Designing a nanobody against a CdiI immunity protein

The nanobody covers a stretch of helices and connecting loops on a CdiI immunity protein domain-containing protein from Actinomycetes. This surface mixes acidic and polar side chains with tyrosines and leucines.

Target sequence: MHTQITYLASSYFHQDYDLEADSPLGVVELFRESEEPATAQALAAEITTLLASPDATEDRLAEIWLDEAQAAYDPRRDGVSVRDWLSQVAGALS

Starting nanobody: EVQLQASGGGFVQPGGSLRLSCAASGSITSFPSVGWFRQAPGKEREFVSAIFTRRSDRSYYADSVKGRFTISRDNSKNTVYLQMNSLRAEDTATYYCAPRGAALYSGDSDYWGQGTQVTVSS

Co-folded model of the target and the binder:
């Protein structure tokens, strides 16, 4: 279970996320502004651990972000792999 | 489970004002953000405004209400407010408040509650 990734996806990347920010990284900035620093640190750590896993194939990461976490944003439509997207998220929270 | 209840609707003439309240049964910070939505007869439910309830107090508005409606919150009262000014006939609708998130779009009718009726008529 990926608790912090699921929280980001369900609470911030809902169907109207693009009304709240000009870009997907803008939504991550809203997360950083709204949540306690410890929560942002926990999310970044969860992502870092996930991406270091030998099981973190692109298919598995897409399953986690889109199917399990139910994010309304699919980075692959912007030509960004889910791996690169999650790396960008962790970078924005550092 | 924290519940949200909208109230404060009524009848008002065009150009008038109303203030809606969204009271939480527990801490409003249980949700990162709370939104107002409305549905007129024969129309789809639409987004009106939202506010972040925790460390951020950023707020957002649909274009149709920008400049006329103001969303605010009082966390000590666990309540979100919608001040509606310069009301027009097209603002007539049932207004609902709900947390923002993927679950809102599941179609669960129990999730939305009763709402509060706003009628703008001369």
């Amino acid at each position: 279970m990926h608790t912090q990734i699921t929280y980001l996806a369900s609470s911030y990347f809902h169907q109207d996320y693009d009304l709240e920010a000009d870009s997907p990284l803008g939504v991550v900035e809203l997360f950083r502004e709204s949540e306690e620093p410890a929560t942002a640190q926990a999310l970044a750590a969860e992502i870092t651990t996930l991406l270091a896993s030998p099981d973190a194939t692109e298919d598995r990461l897409a399953e986690i972000w889109l199917d399990e976490a139910q994010a309304a944003y699919d980075p692959r439509r912007d030509g960004v792999s889910v791996r690169d997207w999650l790396s960008q998220v962790a970078g924005a929270l550092s | 489970e924290v519940q949200l209840q909208a109230s404060g609707g009524g009848f008002v003439q065009p150009g008038g004002s109303l203030r809606l309240s969204c009271a939480a049964s527990g801490s409003i910070t249980s949700f990162p953000s709370v939104g107002w939505f409305r549905q007129a007869p024969g129309k789809e439910r639409e987004f009106v405004s939202a506010i972040f309830t925790r460390r951020s107090d950023r707020s957002y508005y649909a274009d149709s209400v920008k400049g006329r409606f103001t969303i605010s919150r009082d966390n000590s009262k666990n309540t979100v407010y919608l001040q509606m000014n310069s009301l027009r006939a097209e603002d007539t609708a049932t207004y609902y408040c709900a947390p923002r998130g993927a679950a809102l779009y599941s179609g669960d009718s129990d999730y939305w509650g009763q709402g509060t009726q706003v009628t703008v008529s001369s």

Numbering runs sequentially along each chain, without an antibody scheme. The target offers Y7, S10, Y12 and L30 on helices, a loop bearing H14, Q15 and D16 just before L19 and E20, and an acid-rich run from E33 to E36. Every structure and every shift in binding described here comes from computation, not experiment. All swaps are in the nanobody, and each design is built from and compared with the current lead, initially the starting sequence.

1. F52G/S56R, both in CDR2, scores far below the starting nanobody. The binder's F52 rests against target Y12, L30 and S34, and its S56 against E33 and S34. Glycine removes the ring and arginine adds bulk nearby. Either could disturb the fit, but the variant has no reliable modelled placement to inspect.

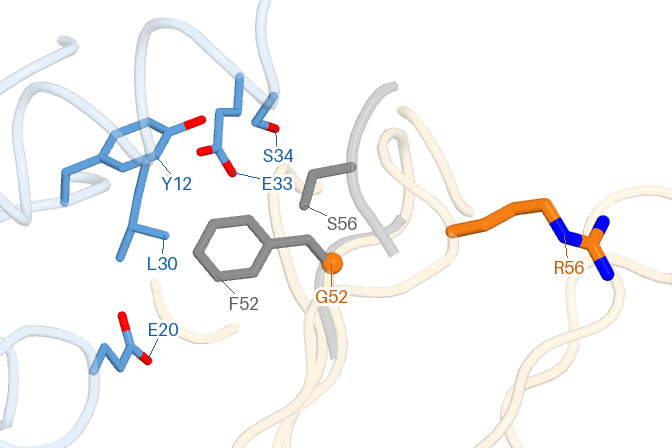
S56R and F52G overlaid on the earlier pose near target Y12, L30, E33 and S34, with old side chains gray, new ones orange and target residues blue. The close-ups each come from a single predicted structure, whose polar contacts are dashed; a bond that most other predictions lack is treated as absent in the text.

2. R54Y/R100N is predicted to weaken binding greatly. In CDR2, R54 hydrogen-bonds to target Y7 and forms a salt bridge with E35, while R100 in CDR3 pairs with target D16 and E20 and leans on H14. Neutral replacements cannot form those salt bridges, which may be why no dependable complex emerges.

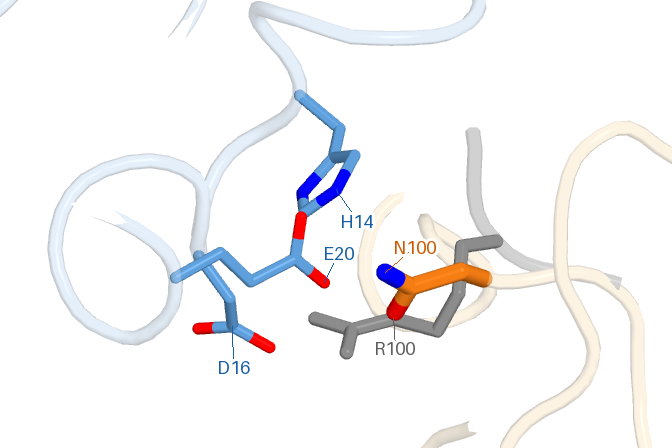
R100N overlaid on the earlier pose beside target H14, D16 and E20.

3. With P32S/F52S/R55L/Y105D, the design falls far below the current lead. The binder's P32 in CDR1 and F52 both contact target Y12, R55 in CDR2 lies along target S34 to E36, and Y105 in CDR3 meets target Q15 and D16. The variant's position is uncertain. Lost nonpolar surface and a more negative charge facing an acidic site are both plausible causes.

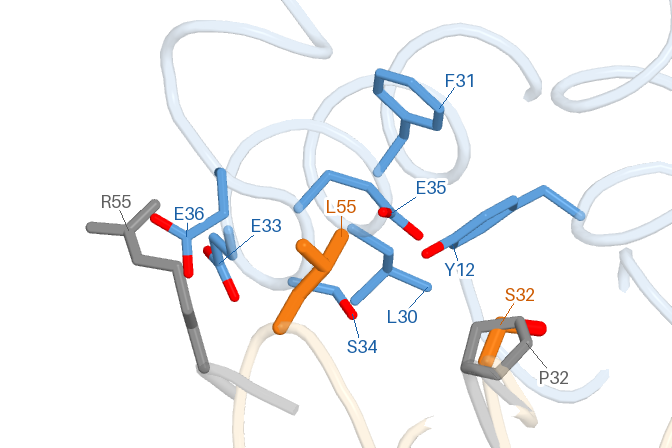
R55L and P32S overlaid on the earlier pose near target Y12 and E33 to E36.

4. R58K/R100P/A103R/L104R scores above the starting nanobody. In CDR2, lysine at 58 keeps contact with target L30 and exchanges a salt bridge to E33 for a hydrogen bond to the E20 backbone. In CDR3, proline at 100 retains target H14 but gives up D16 and E20. R103 hydrogen-bonds to target Q15 and pairs with D16, whereas alanine had no lasting partner. R104, also previously unengaged, brushes target S10, A69 and Q70. Elsewhere, binder F52 loses target S34 and binder S56 loses E33. Relocating the positive charge and stiffening CDR3 may both help, though no swap can be credited alone. This becomes the current lead.

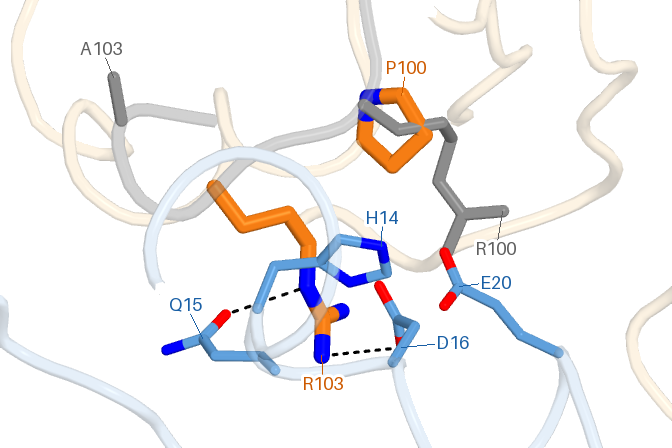
R100P and A103R beside target H14, Q15, D16 and E20.

5. R55K/R103A is predicted to weaken binding sharply. The binder's R55 shares a backbone hydrogen bond with target S34 and lies against E35 and E36. Lysine preserves its charge but not its flat guanidinium group, and alanine at 103 cannot supply the bonds to target Q15 and D16. With no trustworthy pose, their effects remain entangled.

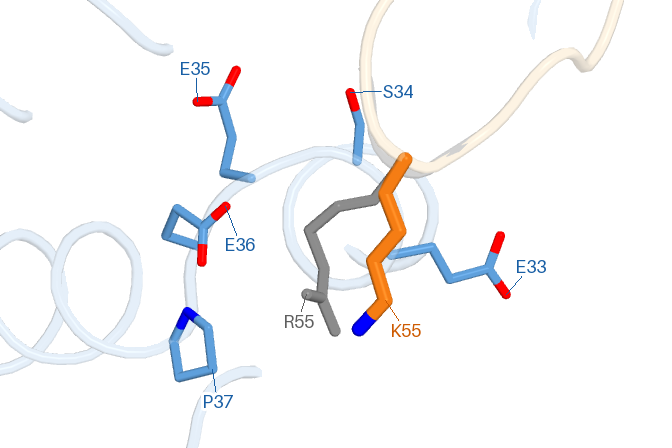
R55K overlaid on the earlier pose along target E33 to P37.

6. The CDR2 pair R54L/S56D scores well below the current lead. Leucine cannot reproduce R54's polar bonds to target Y7 and E35. Aspartate replaces a serine resting on target S34, introducing a negative charge close to the glutamates. Both could contribute, although the model leaves the docking unresolved.

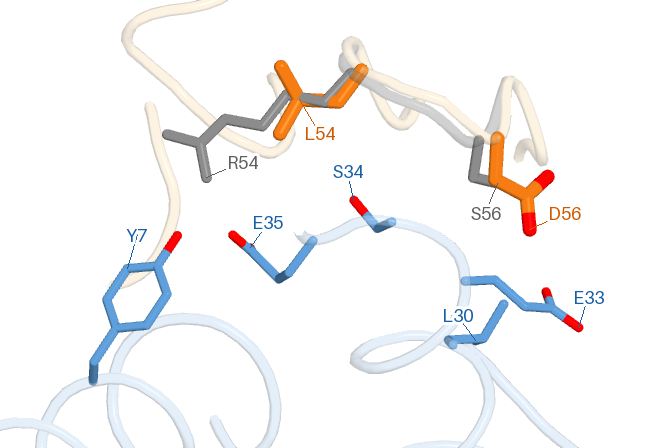
S56D and R54L overlaid on the earlier pose near target Y7, L30, E33, S34 and E35.

7. A large predicted loss of binding follows F52A/R55K. Alanine is probably too short to span target Y12 and L30 as F52 does, and lysine again alters the side chain lying along target S34 to E36. The variant cannot be placed with any certainty, so these explanations rest on the old contacts.

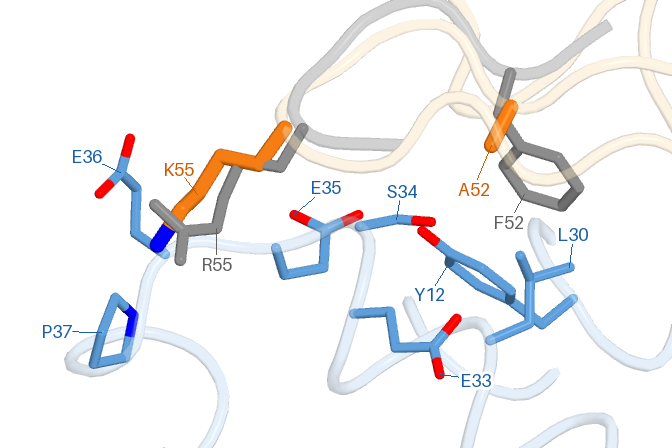
R55K and F52A near target Y12, L30 and E33 to P37.

8. R55W/S56P/P100L/R103S lands far below the current lead, without a convincing bound arrangement. Positive charges disappear beside target E35, E36 and D16. Proline at 56 may also distort CDR2 where it meets target S34, while leucine at 100 removes a backbone constraint next to target H14.

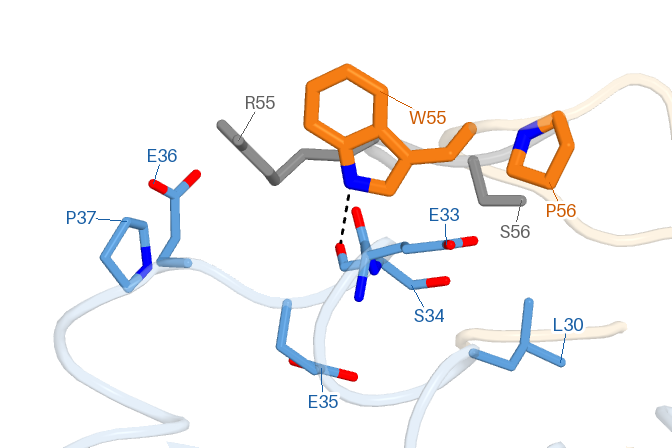
R55W and S56P near target L30 and E33 to P37.

9. P32G/R55M/S56T/R104Y is expected to weaken binding substantially. Glycine removes the proline ring from against target Y12, methionine and threonine alter the CDR2 face over target S34, and tyrosine replaces an arginine that only skims target S10, A69 and Q70. Greater flexibility and less positive charge may matter, but the modelled complex is too uncertain to tell.

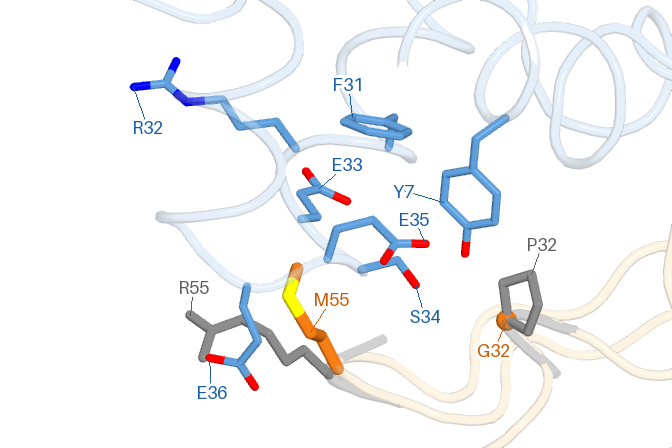
R55M and P32G overlaid on the earlier pose near target Y7 and F31 to E36.

10. P32L/R103G scores far below the current lead. Leucine at 32 still meets target Y12, but glycine at 103 merely grazes target H14, Q15 and D16, losing the arginine's hydrogen bond and salt bridge. Framework F47 leaves target D16 and L19, and binder F52 trades Y12 for S34. The binder's R104 now reaches target H14 and E20, which apparently does not make up for these losses.

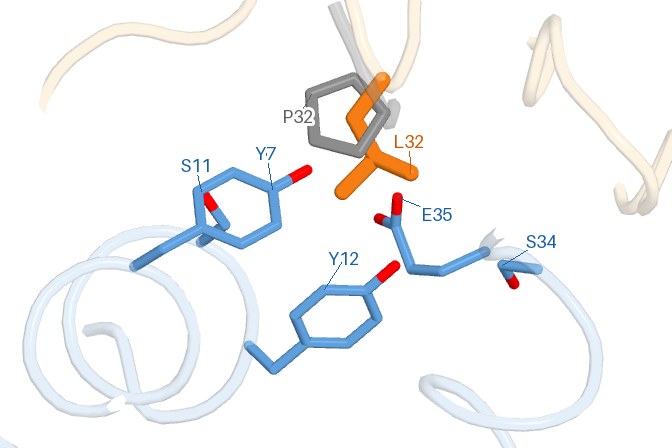
P32L among target Y7, S11, Y12, S34 and E35.

11. The CDR3 swaps P100R/G101I are predicted to weaken binding markedly. Arginine at 100 hydrogen-bonds to target H14 and pairs with E20, while isoleucine, like the glycine before it, makes only glancing contact around target S10 and H14. The binder's K58 leaves the E20 backbone for a salt bridge with E33, and framework Y60 loses its contact with target L19 and its hydrogen bond to E20. The new charge pairs may come at the expense of better-fitting neighbors.

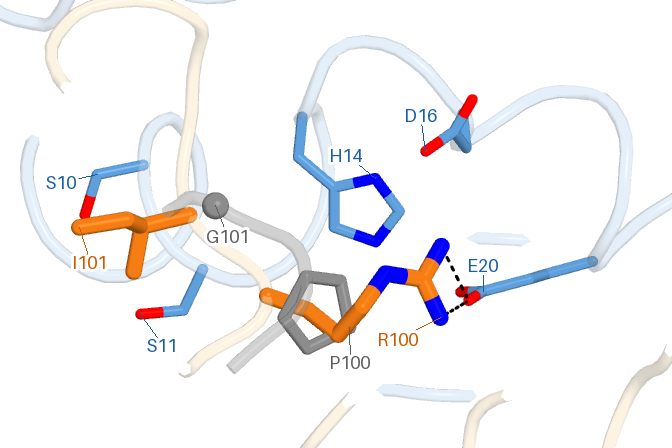
P100R and G101I near target S10, S11, H14, D16 and E20.

12. Combining R55N/P100K/G101S/R104L gives a score far below the current lead. Asparagine shortens and neutralizes the side chain along target S34 to E36. In CDR3, lysine displaces the proline against target H14, and two lightly engaged positions near target S10 change too. No clear binding mode emerges to show which matters most.

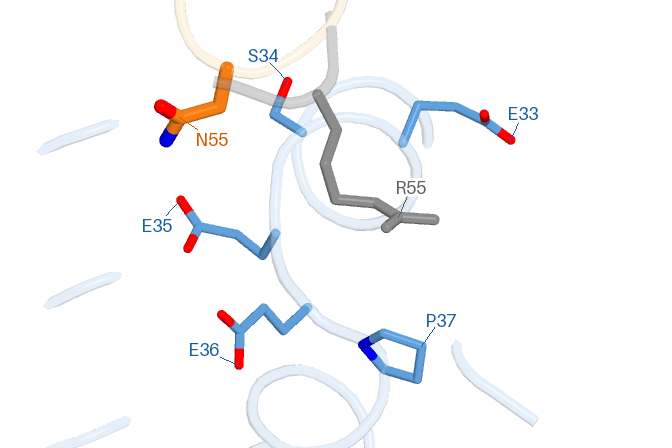
R55N beside target E33 to P37.

13. R55K/P100D/R103A/R104L brings a steep drop in predicted binding. K55 only brushes target E33 to E36 and lacks the backbone hydrogen bond to S34, suggesting that charge alone does not seat this loop. D100 hydrogen-bonds to target H14 but sits near D16 and E20, where repulsion is likely. A103 and L104 find no persistent partners, and a new contact between binder F52 and target E20 seems little compensation.

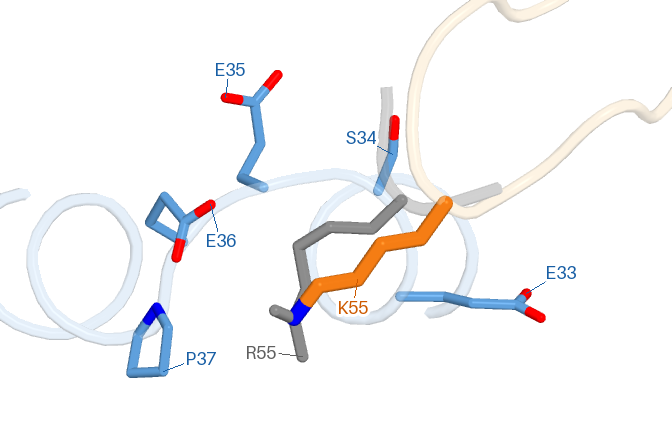
R55K alongside target E33, S34, E35, E36 and P37.

14. Two CDR3 tyrosines, P100Y/R103Y, put the design well below the current lead. Y100 keeps target H14 and adds a hydrogen bond to D16. Y103 lies against target H14 and Q15 and hydrogen-bonds to the Q70 backbone. These contacts look reasonable, but they probably cannot replace the proline's rigidity, the arginine's bonds to Q15 and D16, or both.

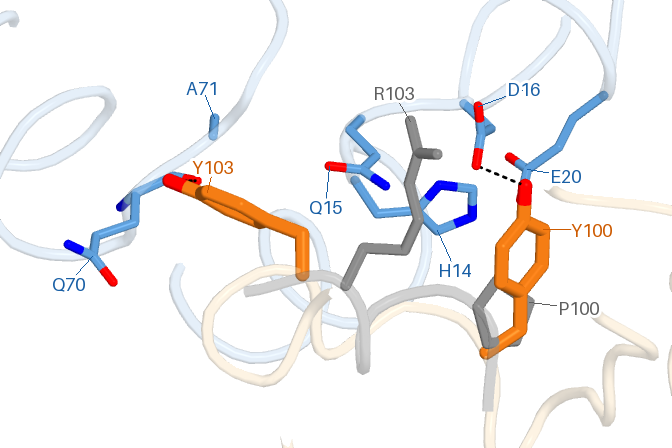
R103Y and P100Y near target H14, Q15, D16, E20, Q70 and A71.

15. F52Y/P100R/G101D/R104P scores below the current lead. Y52 keeps target Y12 and gains S34 and a hydrogen bond to E20, but leaves L30. R100 bonds to target H14, D16 and E20, while D101 stays peripheral and P104 is disengaged. As in design 11, binder K58 turns to target E33, and binder Y60 loses L19 and the E20 side-chain bond, here bonding to that residue's backbone instead. This rearrangement may offset the added polar contacts.

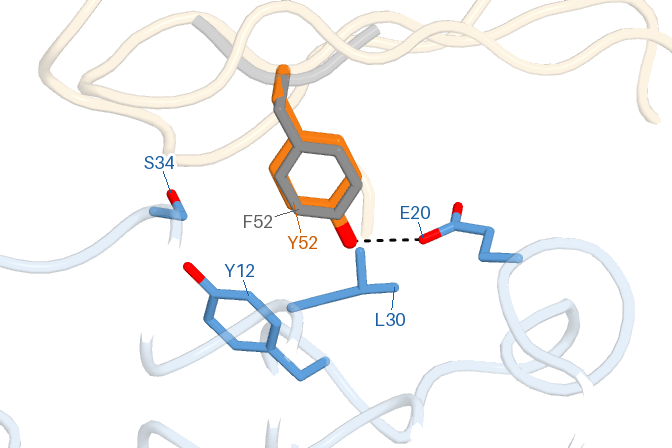
F52Y among target Y12, E20, L30 and S34.

16. P32T/F52Y/P100E/R104Y is predicted to weaken binding considerably. T32 keeps target Y12, adds S11 and hydrogen-bonds to Y7. Y52 retains target Y12 and L30 while bonding to E20, and Y104 bonds to target Q15. However, E100, still against target H14, brings a negative charge close to D16. That repulsion or the loss of the prolines could outweigh the new hydrogen bonds.

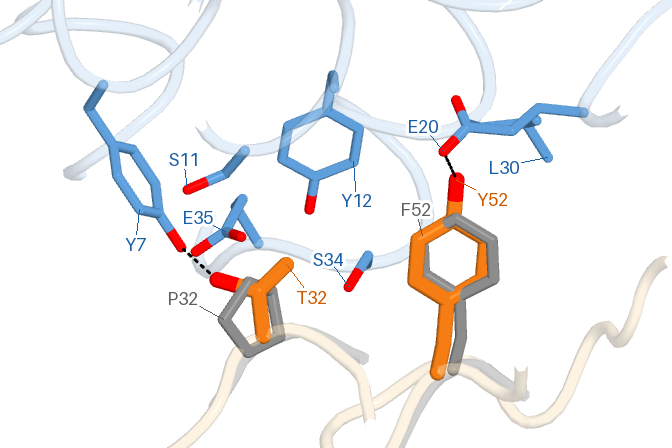
P32T and F52Y near target Y7, S11, Y12, E20, L30, S34 and E35.

17. G101W/Y105H, both in CDR3, is predicted to strengthen binding. Tryptophan only skims target S10 and S11, much as glycine skimmed S10 and H14. Position 105 has no consistent contact either in the current lead or after the swap, so direct contacts do not explain the gain. Nearby, binder P32 and P100 now reach target S11, and binder Y60 hydrogen-bonds to H14, suggesting an indirect improvement in fit. Both swaps carry forward into the new current lead.

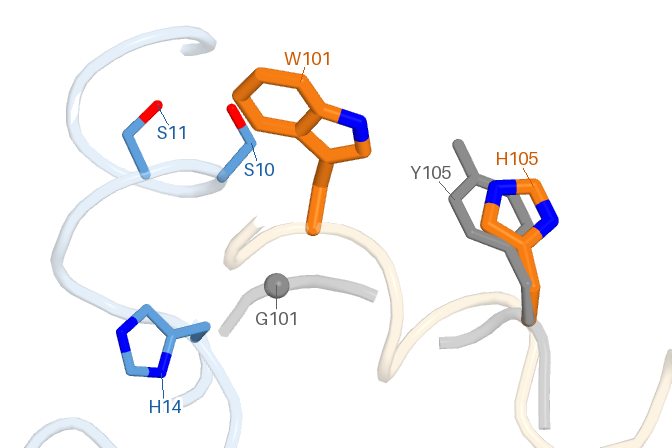
G101W and Y105H with target S10, S11 and H14.

18. Restoring two original residues with K58R/P100R scores far below the current lead. R58 keeps target L30 but trades the E20 backbone bond for a salt bridge to E33. R100 keeps target H14 and pairs with E20, but loses S11. Binder F52, W101 and R104 gain contacts with target S34, S11 and S10, respectively, yet binder P32 loses S11 and Y60 loses H14 and L19. Again, extra salt bridges seem to cost a better fit around Y60.

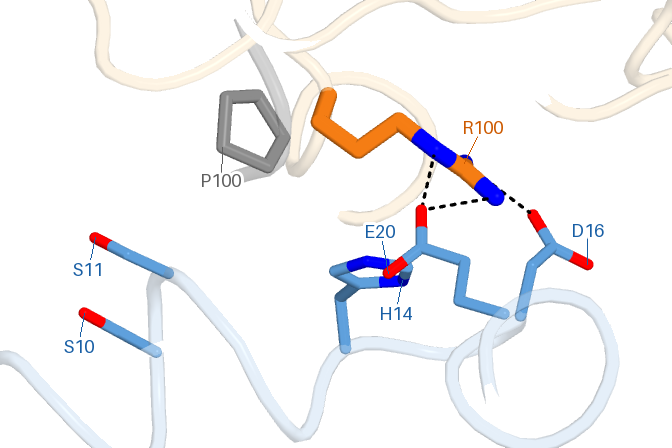
P100R near target S10, S11, H14, D16 and E20.

The best overall is design 17, which carries R58K/R100P/G101W/A103R/L104R/Y105H. It scores far above the starting nanobody, and its interface is modelled with confidence.

Final nanobody: EVQLQASGGGFVQPGGSLRLSCAASGSITSFPSVGWFRQAPGKEREFVSAIFTRRSDKSYYADSVKGRFTISRDNSKNTVYLQMNSLRAEDTATYYCAPPWARRHSGDSDYWGQGTQVTVSS

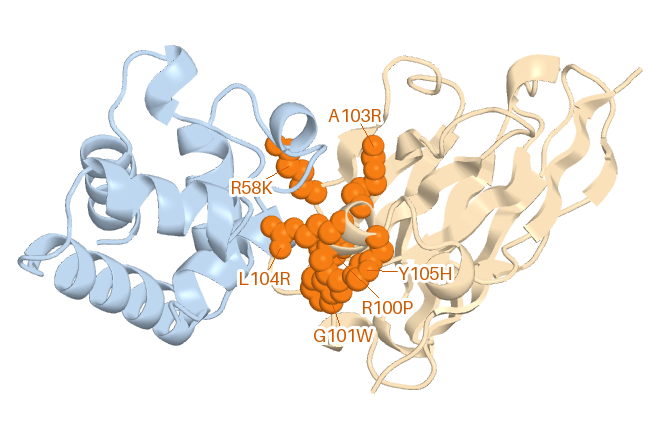
The whole final complex, with the target pale blue, the nanobody pale orange and side chains that differ from the start as orange spheres.

For this target, the predictions favor a compact nonpolar core with positive side chains around it, though swaps made in groups leave each position's role an inference. The core places binder P32 against target Y7, S11 and Y12, and the ring of binder F52 across Y12 and L30. Framework F47 covers target D16 and L19, while Y60 rests on L19 and E20 and hydrogen-bonds to H14 and E20.

In CDR2, the preferred binder has arginine at 54 for target Y7 and E35, arginine at 55 along S34 to E36, a small serine at 56 against S34, and lysine at 58 for L30 and the E20 backbone. In CDR3, it has proline at 100 against target S11 and H14, arginine at 103 for Q15 and D16, and arginine at 104, which in the final model meets S10 and hydrogen-bonds to the backbones of A69 and Q70. W101 and H105 are favored as a pair, apparently for indirect reasons.

The predictions argue against shrinking binder F52, replacing the arginines at 54, 55 or 103, and putting an acid at 100 near target D16. They also discourage adding a salt bridge or hydrogen bond for its own sake: once proline occupies position 100, every design that restores arginine there gains charge pairs, disturbs Y60 and scores lower.